Substitutions in a nanobody against an Actinomycetota DUF2171 domain-containing protein

The target was a DUF2171 domain-containing protein from Actinomycetota: MTADPVSWLMIEPGWIVVDKNGKRVGKVKEVLGEREADIWDGLTVSGDYVPAEDVAEIVEGRITLSR

The starting binder was this nanobody, numbered sequentially along its chain: QVQLVETGGGLVQPGGSLRLSCTASGFTLYNARARWVRQAPGKGLEWLSGIEAGSDSTTYADSVKGRFTISRDNAKNTLYLQMNSLQPDDTAVYFCAALVFPDGSSFYSGSPEKYWGQGTQVTVSS

Predicted complex (target, then binder):
């Protein structure tokens, strides 16, 4: 089923992160950024940093990386 | 101890130029994700420009693209913002900020910590 894209502001800890091939990388631990200024730095996923630029798609509950 | 210190602010006439510096200590700036942000009087924070960790890849807000240039001198561990064609609405406190990784890696290793400088005032007025 196709899900509608959402803003990075909707991301919550526990969302599933997959690579470009759909293989699970981990879960969101922390969303890094300045919400009031709409500055998104990225995420931590299982203790490692994922830059915002490596995120290809955000849907509710799932984030897909470009790599 | 991690520290970011901005310098180079001041009073400049409309149409003028100014270069801000942000000297980092306690970490290697090349391995950090760094940015410039400003806050005009009575307004919120506005992101201006960023430079990626471990590369020379840069990005700019539309409001400053073509006028501002971010750069980094790794030998001096210093981030710069060259500001040209300044106008009165560029008046603000300018901050540098960085995401600093625990092991000094510029990539997917570890959780970063965010640090801010204290800011430097830029006033554009005749």
């Amino acid at each position: 089923m196709t899900a509608d894209p959402v803003s990075w502001l909707m991301i919550e800890p526990g969302w599933i992160v997959v690579d470009k091939n759909g293989k699970r990388v981990g879960k969101v631990k922390e969303v890094l950024g300045e919400r009031e200024a709409d500055i998104w730095d990225g995420l931590t996923v299982s203790g490692d940093y994922v830059p915002a630029e490596d995120v290809a798609e955000i849907v509710e509950g799932r984030i897909t990386l470009s790599r | 101890q991690v520290q970011l210190v901005e310098t180079g602010g001041g009073l400049v006439q409309p149409g003028g130029s100014l270069r801000l510096s942000c000297t980092a200590s306690g970490f290697t700036l090349y391995n950090a994700r760094a940015r410039w942000v400003r806050q005009a009087p009575g307004k919120g924070l506005e992101w201006l420009s960023g430079i990626e960790a471990g590369s020379d890849s840069t990005t700019y807000a539309d409001s400053v693209k073509g006028r501002f240039t971010i750069s980094r001198d790794n030998a001096k561990n210093t981030l710069y913002l060259q500001m040209n064609s300044l106008q009165p609405d560029d008046t603000a406190v300018y901050f540098c900020a960085a995401l600093v990784f625990p092991d000094g890696s510029s990539f997917y290793s570890g959780s970063p910590e965010k640090y801010w400088g204290q800011g430097t005032q830029v006033t554009v007025s005749s």

All structures and binding changes described here came from computational predictions for each variant, and none was measured.

The first step changed the binder's arginine 33 to threonine and proline 112 to asparagine, and the predicted binding outlook was negative. Arg33, in CDR1, had formed salt bridges with the target's Asp41 and Glu53, while Pro112, in CDR3, had rested against the target's Leu32 and Tyr49. The variant could not be placed reliably on the target. Losing either the charge or the nonpolar ring could have been responsible, and the starting design was kept.

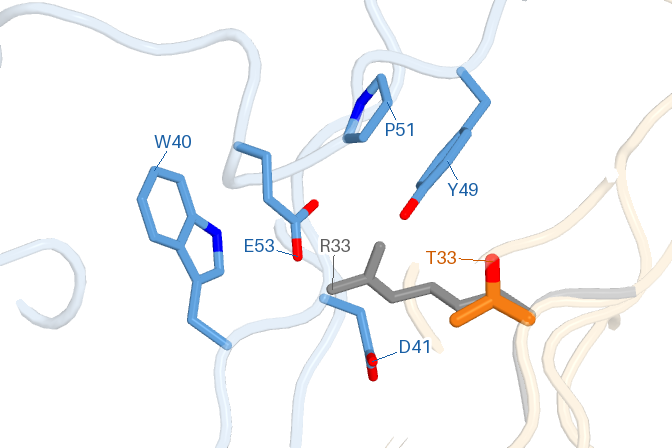
Binder arginine 33 to threonine is laid onto the earlier pose, with the old side chain gray, the new one orange, and target residues including Asp41, Tyr49 and Glu53 blue. Throughout, dashed lines are the polar contacts of just the one model drawn; the text goes by what most predictions agree on, which may be fewer bonds.

The variant with serine 106 to histidine, in the binder's CDR3, was predicted to bind about as strongly as the starting design. Neither side chain made a lasting contact with the target. A hydrogen bond appeared between binder Ser111 and target Glu30, but it brought no evident benefit, and the substitution was not kept.

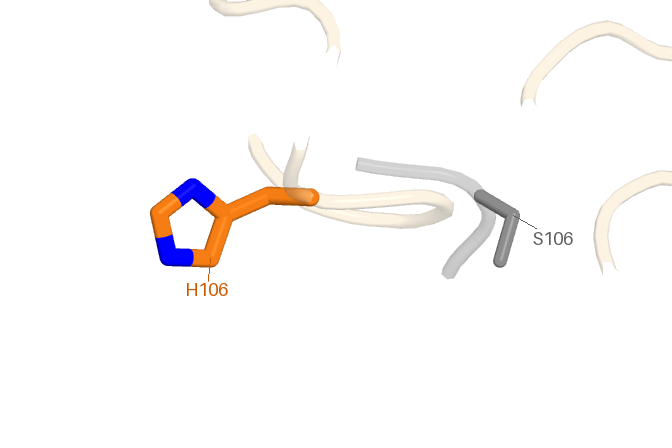
Binder serine 106 to histidine is shown on the new pose, with no target residue near enough to draw.

Changing the binder's alanine 32 to serine and serine 105 to asparagine resulted in essentially no change in modelled binding. These positions, in CDR1 and CDR3, did not engage the target consistently before or after, so the new polar groups presumably had no partner there. Both were set aside.

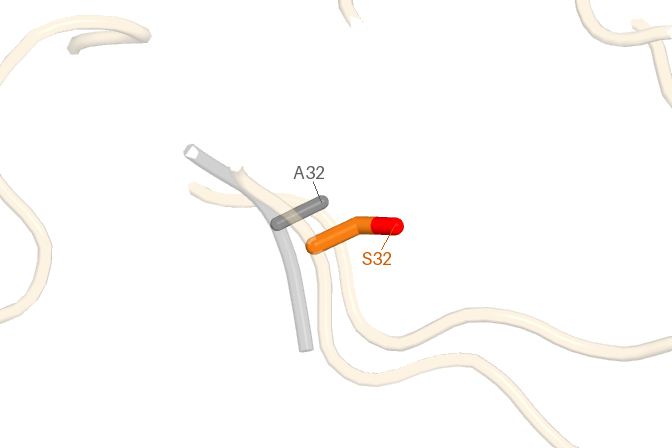
Binder alanine 32 to serine is shown, with no target residue within drawing range.

With tyrosine 108 to phenylalanine in CDR3, the binder was expected to bind much as before. Tyr108 had lain against the target's Tyr49 and Pro51. Phe108 kept the Tyr49 packing and made a backbone-to-backbone hydrogen bond with that residue, but lost Pro51, and binder Pro112 came away from target Tyr49. The hydroxyl seemed dispensable, though with nothing gained, tyrosine stayed.

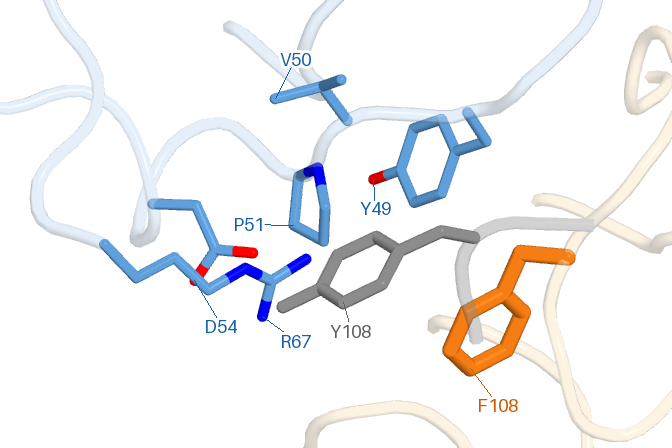
Binder tyrosine 108 to phenylalanine is shown beside target Tyr49, Val50 and Pro51.

Carrying arginine 33 to valine and phenylalanine 101 to aspartate, the nanobody was predicted to be a weaker binder than the starting design. Valine could not replace the salt bridges to target Asp41 and Glu53, and aspartate put a negative charge where a CDR3 ring had met target Tyr49. Either could suit this acidic, partly aromatic surface poorly. No dependable model of the complex emerged, and both were dropped.

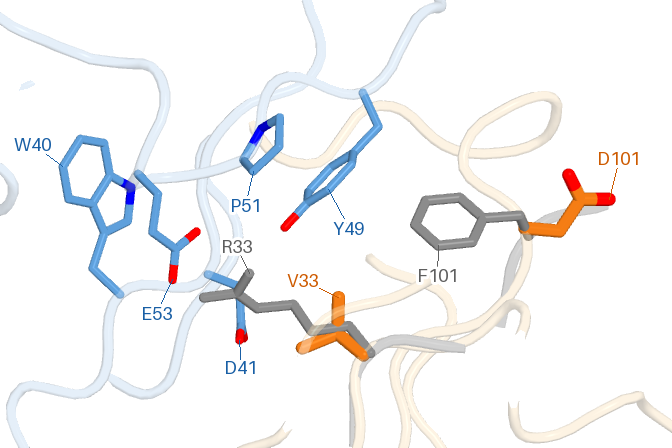
Binder arginine 33 to valine and phenylalanine 101 to aspartate are overlaid on the earlier pose near target Asp41, Tyr49 and Glu53.

For arginine 35 to glutamate, in the binder's CDR1, the computed binding outlook was positive. Arg35 had touched target Ile39 and formed a salt bridge with target Asp41, whereas Glu35 set a like charge beside that aspartate. Elsewhere, binder Ser111 gained a hydrogen bond to target Glu30, and binder Lys114 lost its hydrogen bond to the target's Gly33 backbone and its packing against Glu34. These contacts did not readily explain the gain. The variant became the best design so far.

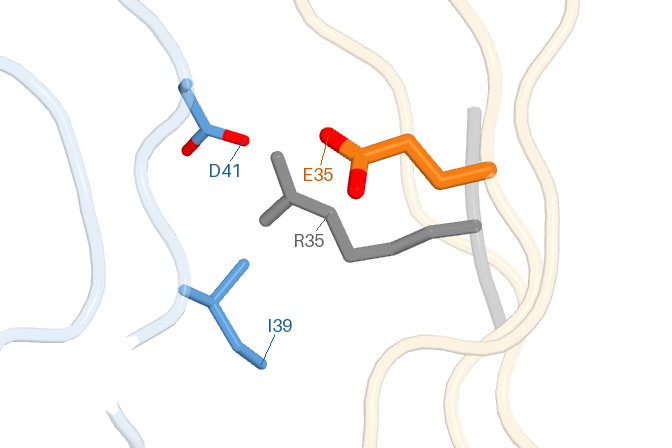
Binder arginine 35 to glutamate is shown with target Ile39 and Asp41.

A binder combining arginine 33 to tyrosine with leucine 99 to phenylalanine was predicted to bind far less strongly than the best design so far. In that design, Arg33 lay against target Tyr49, hydrogen-bonded to it and paired with target Glu53, while Leu99 of CDR3 nestled against target Asp41 and Tyr49. The variant's position on the target was uncertain. Lost charge or added bulk might have been the cause, and neither substitution was retained.

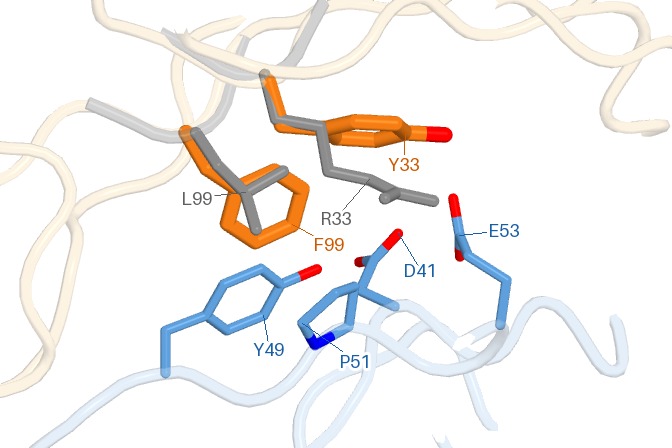
Binder arginine 33 to tyrosine and leucine 99 to phenylalanine are overlaid on the earlier pose near target Asp41, Tyr49 and Glu53.

Changing the binder's glutamate 35 to arginine and glycine 110 to valine led to a loss of predicted binding. Arg35 recovered its contacts with target Ile39 and Asp41, and binder Arg33 regained its salt bridge to Asp41. Binder Lys114 gave up that aspartate while renewing contacts with target Gly33 and Glu34. In CDR3, Gly110 had used its backbone to hydrogen-bond with target Gly47 and Asp48; valine only grazed Gly47, and the neighboring Ser111 lost its bond to target Glu30. A branched side chain may have hindered the loop's approach, but the two effects were not separated. Glu35 and Gly110 stayed.

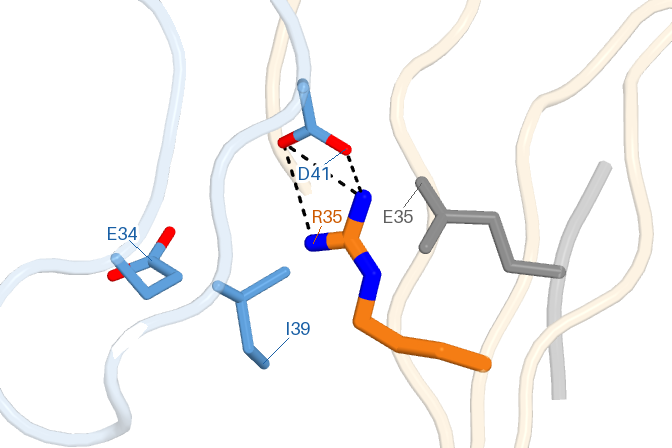
Binder glutamate 35 to arginine is shown with target Glu34, Ile39 and Asp41.

With arginine 33 to tyrosine alone, the binder was expected to bind far less avidly. No trustworthy arrangement of the complex was found, so this substitution was damaging even with binder Leu99 intact. Tyrosine could in principle pack against target Tyr49 as arginine had, but it could not supply the salt bridge to target Glu53, a plausible part of the loss. Arginine was kept.

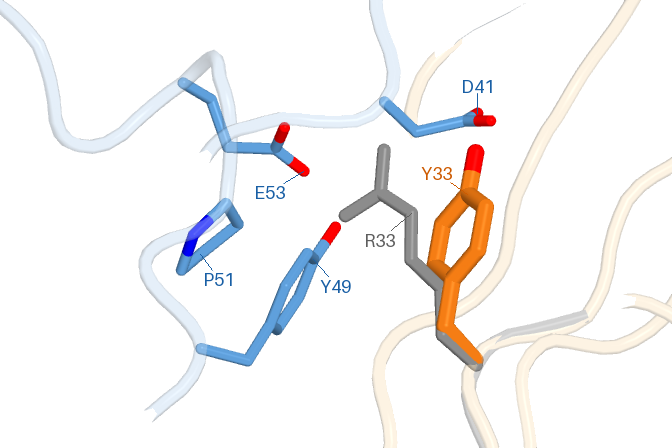
Binder arginine 33 to tyrosine is overlaid on the earlier pose near target Tyr49, Pro51 and Glu53.

Carrying glutamate 52 to isoleucine and leucine 99 to alanine, the nanobody was modelled as a much weaker binder. Glu52, in CDR2, had sat close to the like-charged target Glu53, so removing its charge might have seemed helpful. Alanine, however, lacked most of the side chain that had reached target Asp41 and Tyr49. The complex was too uncertain to interpret, and the pair was discarded.

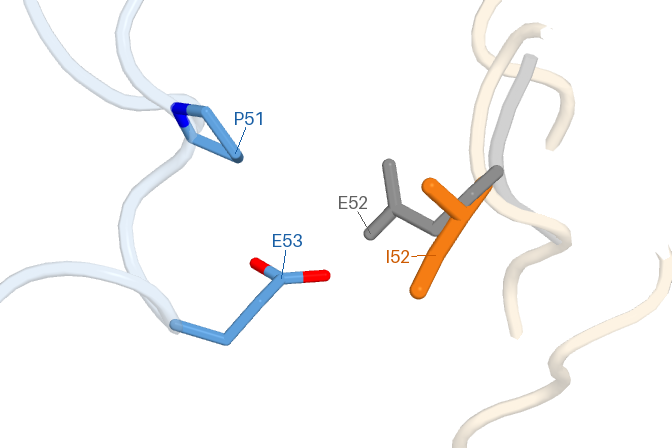
Binder glutamate 52 to isoleucine is overlaid on the earlier pose near target Pro51 and Glu53.

The next step changed the binder's leucine 29 to valine, and the predicted effect on binding was positive. This CDR1 position had no persistent contact with the target in either form, so the contacts offered no explanation. The smaller side chain may have acted indirectly, through the shape of the loop. Val29 joined Glu35 in the best design so far.

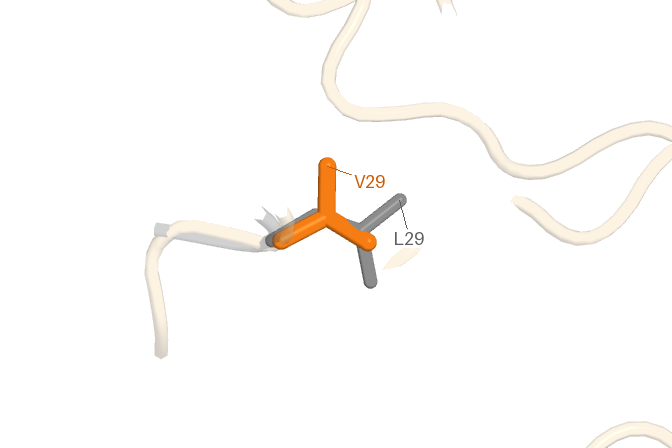
Binder leucine 29 to valine is shown, with no target residue close enough to appear.

The variant with the binder's leucine 99 changed to aspartate was computed to bind far less strongly than this new design. Leucine had provided a nonpolar surface against target Asp41 and Tyr49. The variant had no reliable placement, but an aspartate there would probably have been partly buried next to another acid, which is usually costly. Leu99 remained.

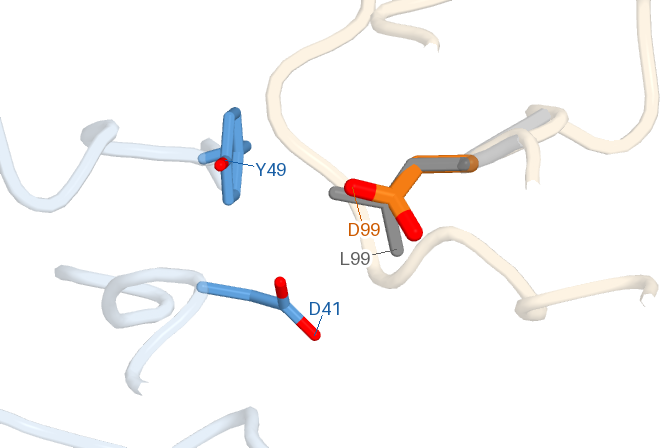
Binder leucine 99 to aspartate is overlaid on the earlier pose near target Asp41 and Tyr49.

When the binder took on glutamate 52 to phenylalanine, the result was a large loss of predicted binding. The substitution removed the like charge near target Glu53, yet left no convincing bound structure. Together with the earlier isoleucine variant, this suggested that the position tolerated hydrophobic side chains poorly, although the contacts did not reveal what glutamate contributed. Glu52 was retained.

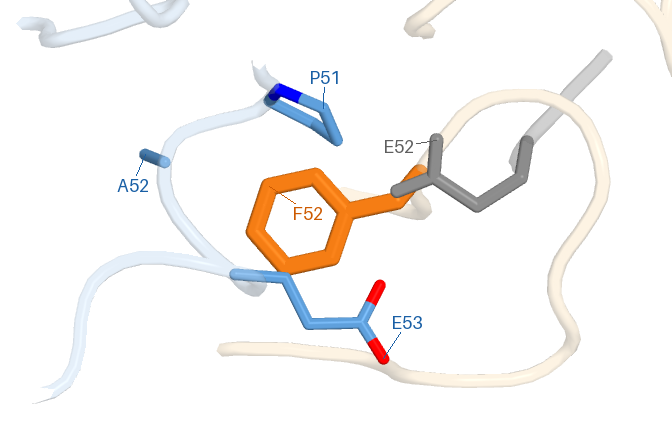
Binder glutamate 52 to phenylalanine is shown with target Pro51, Ala52 and Glu53.

With glutamate 35 to arginine as its only substitution, the binder was expected to bind far less avidly than the best design so far. Arg35 again met target Ile39 and paired with target Asp41. Binder Lys114 regained its hydrogen bond to the target's Gly33 backbone, while binder Gly110 lost its bond to target Asp48. Arginine may have shifted how CDR3 sat, at a cost that outweighed the salt bridge. The reversal was rejected.

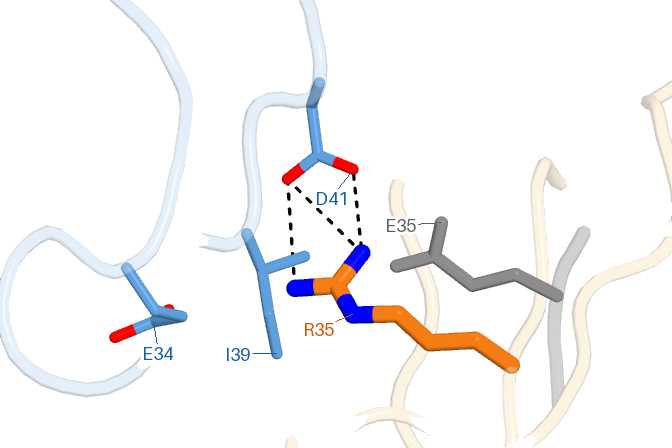
Binder glutamate 35 to arginine appears beside target Glu34, Ile39 and Asp41.

Carrying arginine 33 to tryptophan, the nanobody was predicted to be a weaker binder. The indole lay against target Tyr49 and Pro51, but the hydrogen bond to Tyr49 and the salt bridge to target Glu53 were gone. Binder Glu52 no longer sat near Glu53, binder Tyr108 lost its packing with Tyr49, and binder Gly110 lost its bond to target Asp48. Packing alone apparently could not stand in for the positive charge, and tryptophan was not adopted.

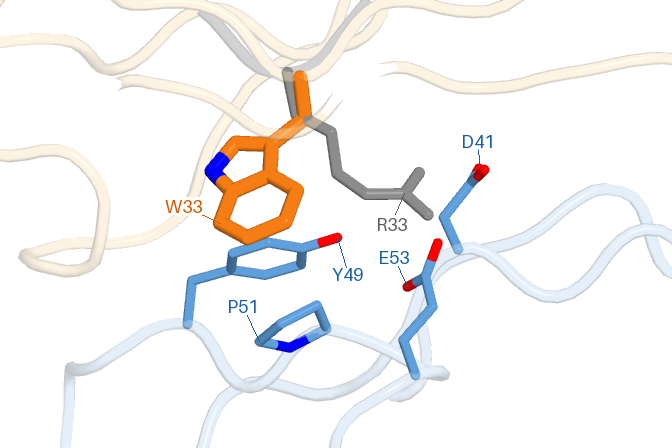
Binder arginine 33 to tryptophan is shown with target Tyr49, Pro51 and Glu53.

For the binder's glutamate 35 to tyrosine together with glutamate 113 to lysine, the modelled binding outlook was positive. Tyr35 hydrogen-bonded to target Asp41, replacing a like charge with a neutral partner, although binder Val37 lost contact with target Ile39. Position 113, in CDR3, had no regular target contact either way, but lysine may have suited the acidic surface from a distance. Neither substitution could be credited alone, and both were carried forward.

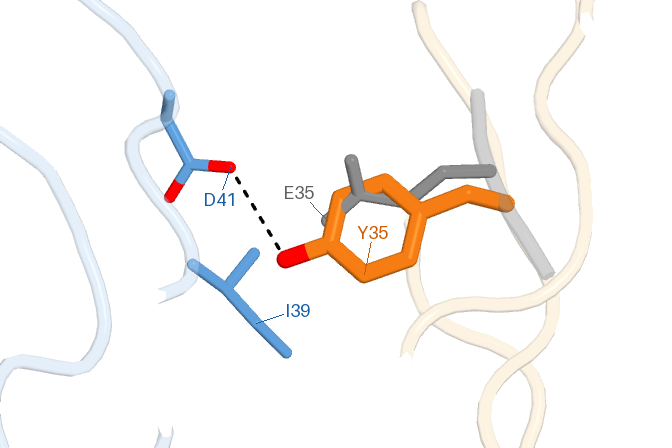
Binder glutamate 35 to tyrosine is shown with target Ile39 and Asp41.

A binder with arginine 33 to lysine and serine 109 to asparagine was predicted to bind more strongly than the best design so far. Lys33 kept the salt bridge to target Glu53 and lay along target Tyr49 and Pro51, without arginine's hydrogen bond to Tyr49. Asn109, in CDR3, only brushed target Asp48, as serine had. Binder Tyr35 gained packing against target Asp41, and binder Gly110 gained a backbone-to-backbone hydrogen bond with target Tyr49. The fit seemed closer, though either substitution could have caused that. Both were kept.

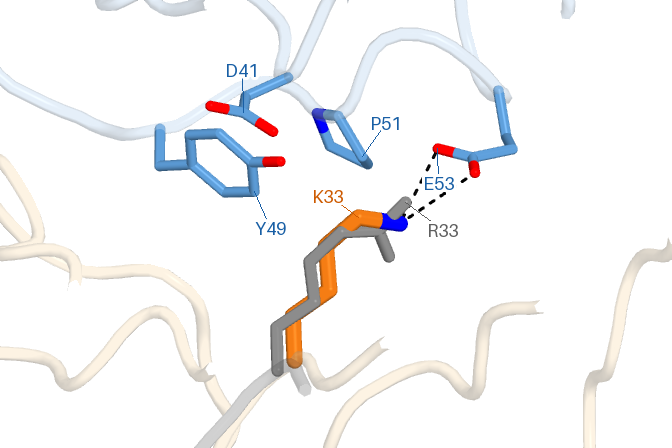
Binder arginine 33 to lysine is shown with target Tyr49, Pro51 and Glu53.

Changing the binder's leucine 99 to glycine brought a large loss of computed binding. It removed the whole side chain that had rested on target Asp41 and Tyr49, and the binder's placement became unreliable. A gap at the interface or a looser CDR3 could have accounted for this, and leucine stayed.

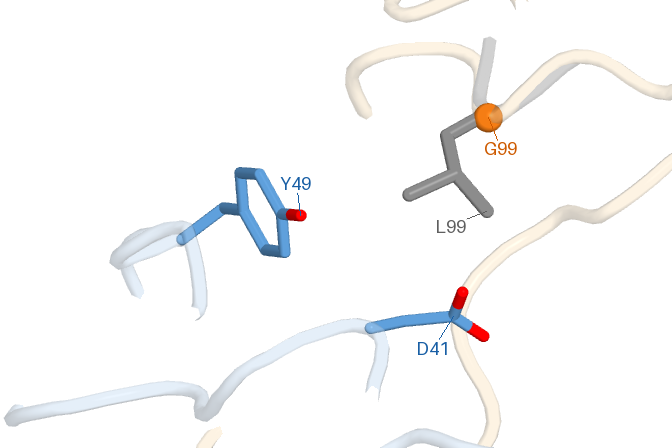
Binder leucine 99 to glycine is overlaid on the earlier pose near target Asp41 and Tyr49.

With glycine 110 to isoleucine and proline 112 to leucine, the binder was expected to bind far less avidly. The Gly110 backbone had hydrogen-bonded with target Asp48 and Tyr49, and Pro112 had leaned on target Leu32 and Tyr49. No well-defined complex was obtained. Glycine's small size and proline's rigid ring may both have helped this stretch of CDR3 fit, and the pair of substitutions was dropped.

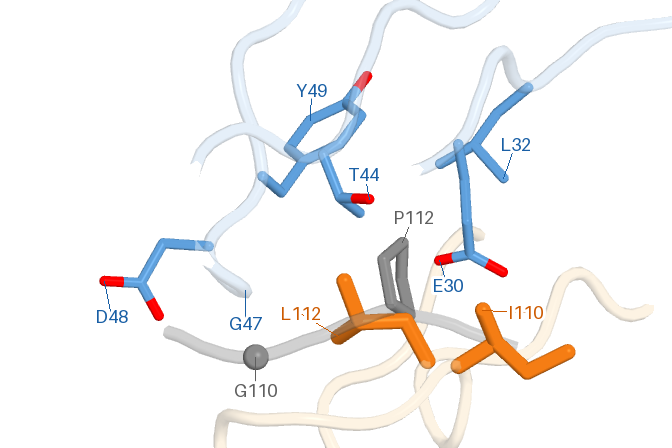
Binder glycine 110 to isoleucine and proline 112 to leucine are overlaid on the earlier pose near target Leu32, Gly47, Asp48 and Tyr49.

The best design overall carried leucine 29 to valine, arginine 33 to lysine, arginine 35 to tyrosine, serine 109 to asparagine and glutamate 113 to lysine. It was predicted to bind far better than the starting design, with a confidently modelled interface. Its sequence was: QVQLVETGGGLVQPGGSLRLSCTASGFTVYNAKAYWVRQAPGKGLEWLSGIEAGSDSTTYADSVKGRFTISRDNAKNTLYLQMNSLQPDDTAVYFCAALVFPDGSSFYNGSPKKYWGQGTQVTVSS

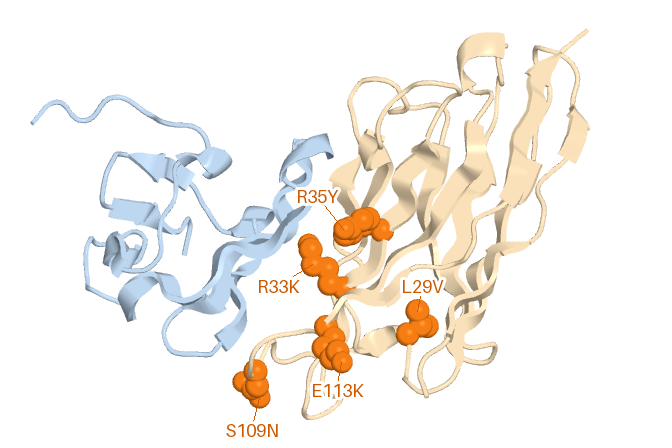
The whole final complex is shown with the target pale blue, the binder pale orange and the side chains that differ from the start as orange spheres.

The predictions favored a binder that surrounded the target's Tyr49 with packing side chains and offered selected partners to the nearby acids. At binder position 33 they favored a long, positive side chain reaching target Glu53, with lysine in the best design. At binder position 35, facing target Asp41, they preferred glutamate to arginine, and a hydrogen-bonding tyrosine, introduced along with Lys113, did better still. Val29 helped without steady target contact.

In CDR3, the favored design used Leu99, Phe101, Pro112 and an aromatic ring at 108 to cover target Tyr49. Its Gly110 supplied backbone hydrogen bonds, Ser111 bonded to target Glu30, and Lys114 paired with target Glu34 and Asp41. Framework residues Leu45, Trp47 and Trp116 met target Ala37, Ile39 and Glu34 respectively, but were never varied.

The predictions disfavored uncharged residues at binder position 33, arginine at 35, hydrophobic replacements for Glu52 and every replacement tried for Leu99. Branched residues at 110 and replacements for Phe101 or Pro112 also fared poorly, though these were tried only in pairs. Charge matching alone was an unreliable guide, since the salt bridge from binder Arg35 was worth giving up, while binder Glu52 was worth keeping beside a like charge.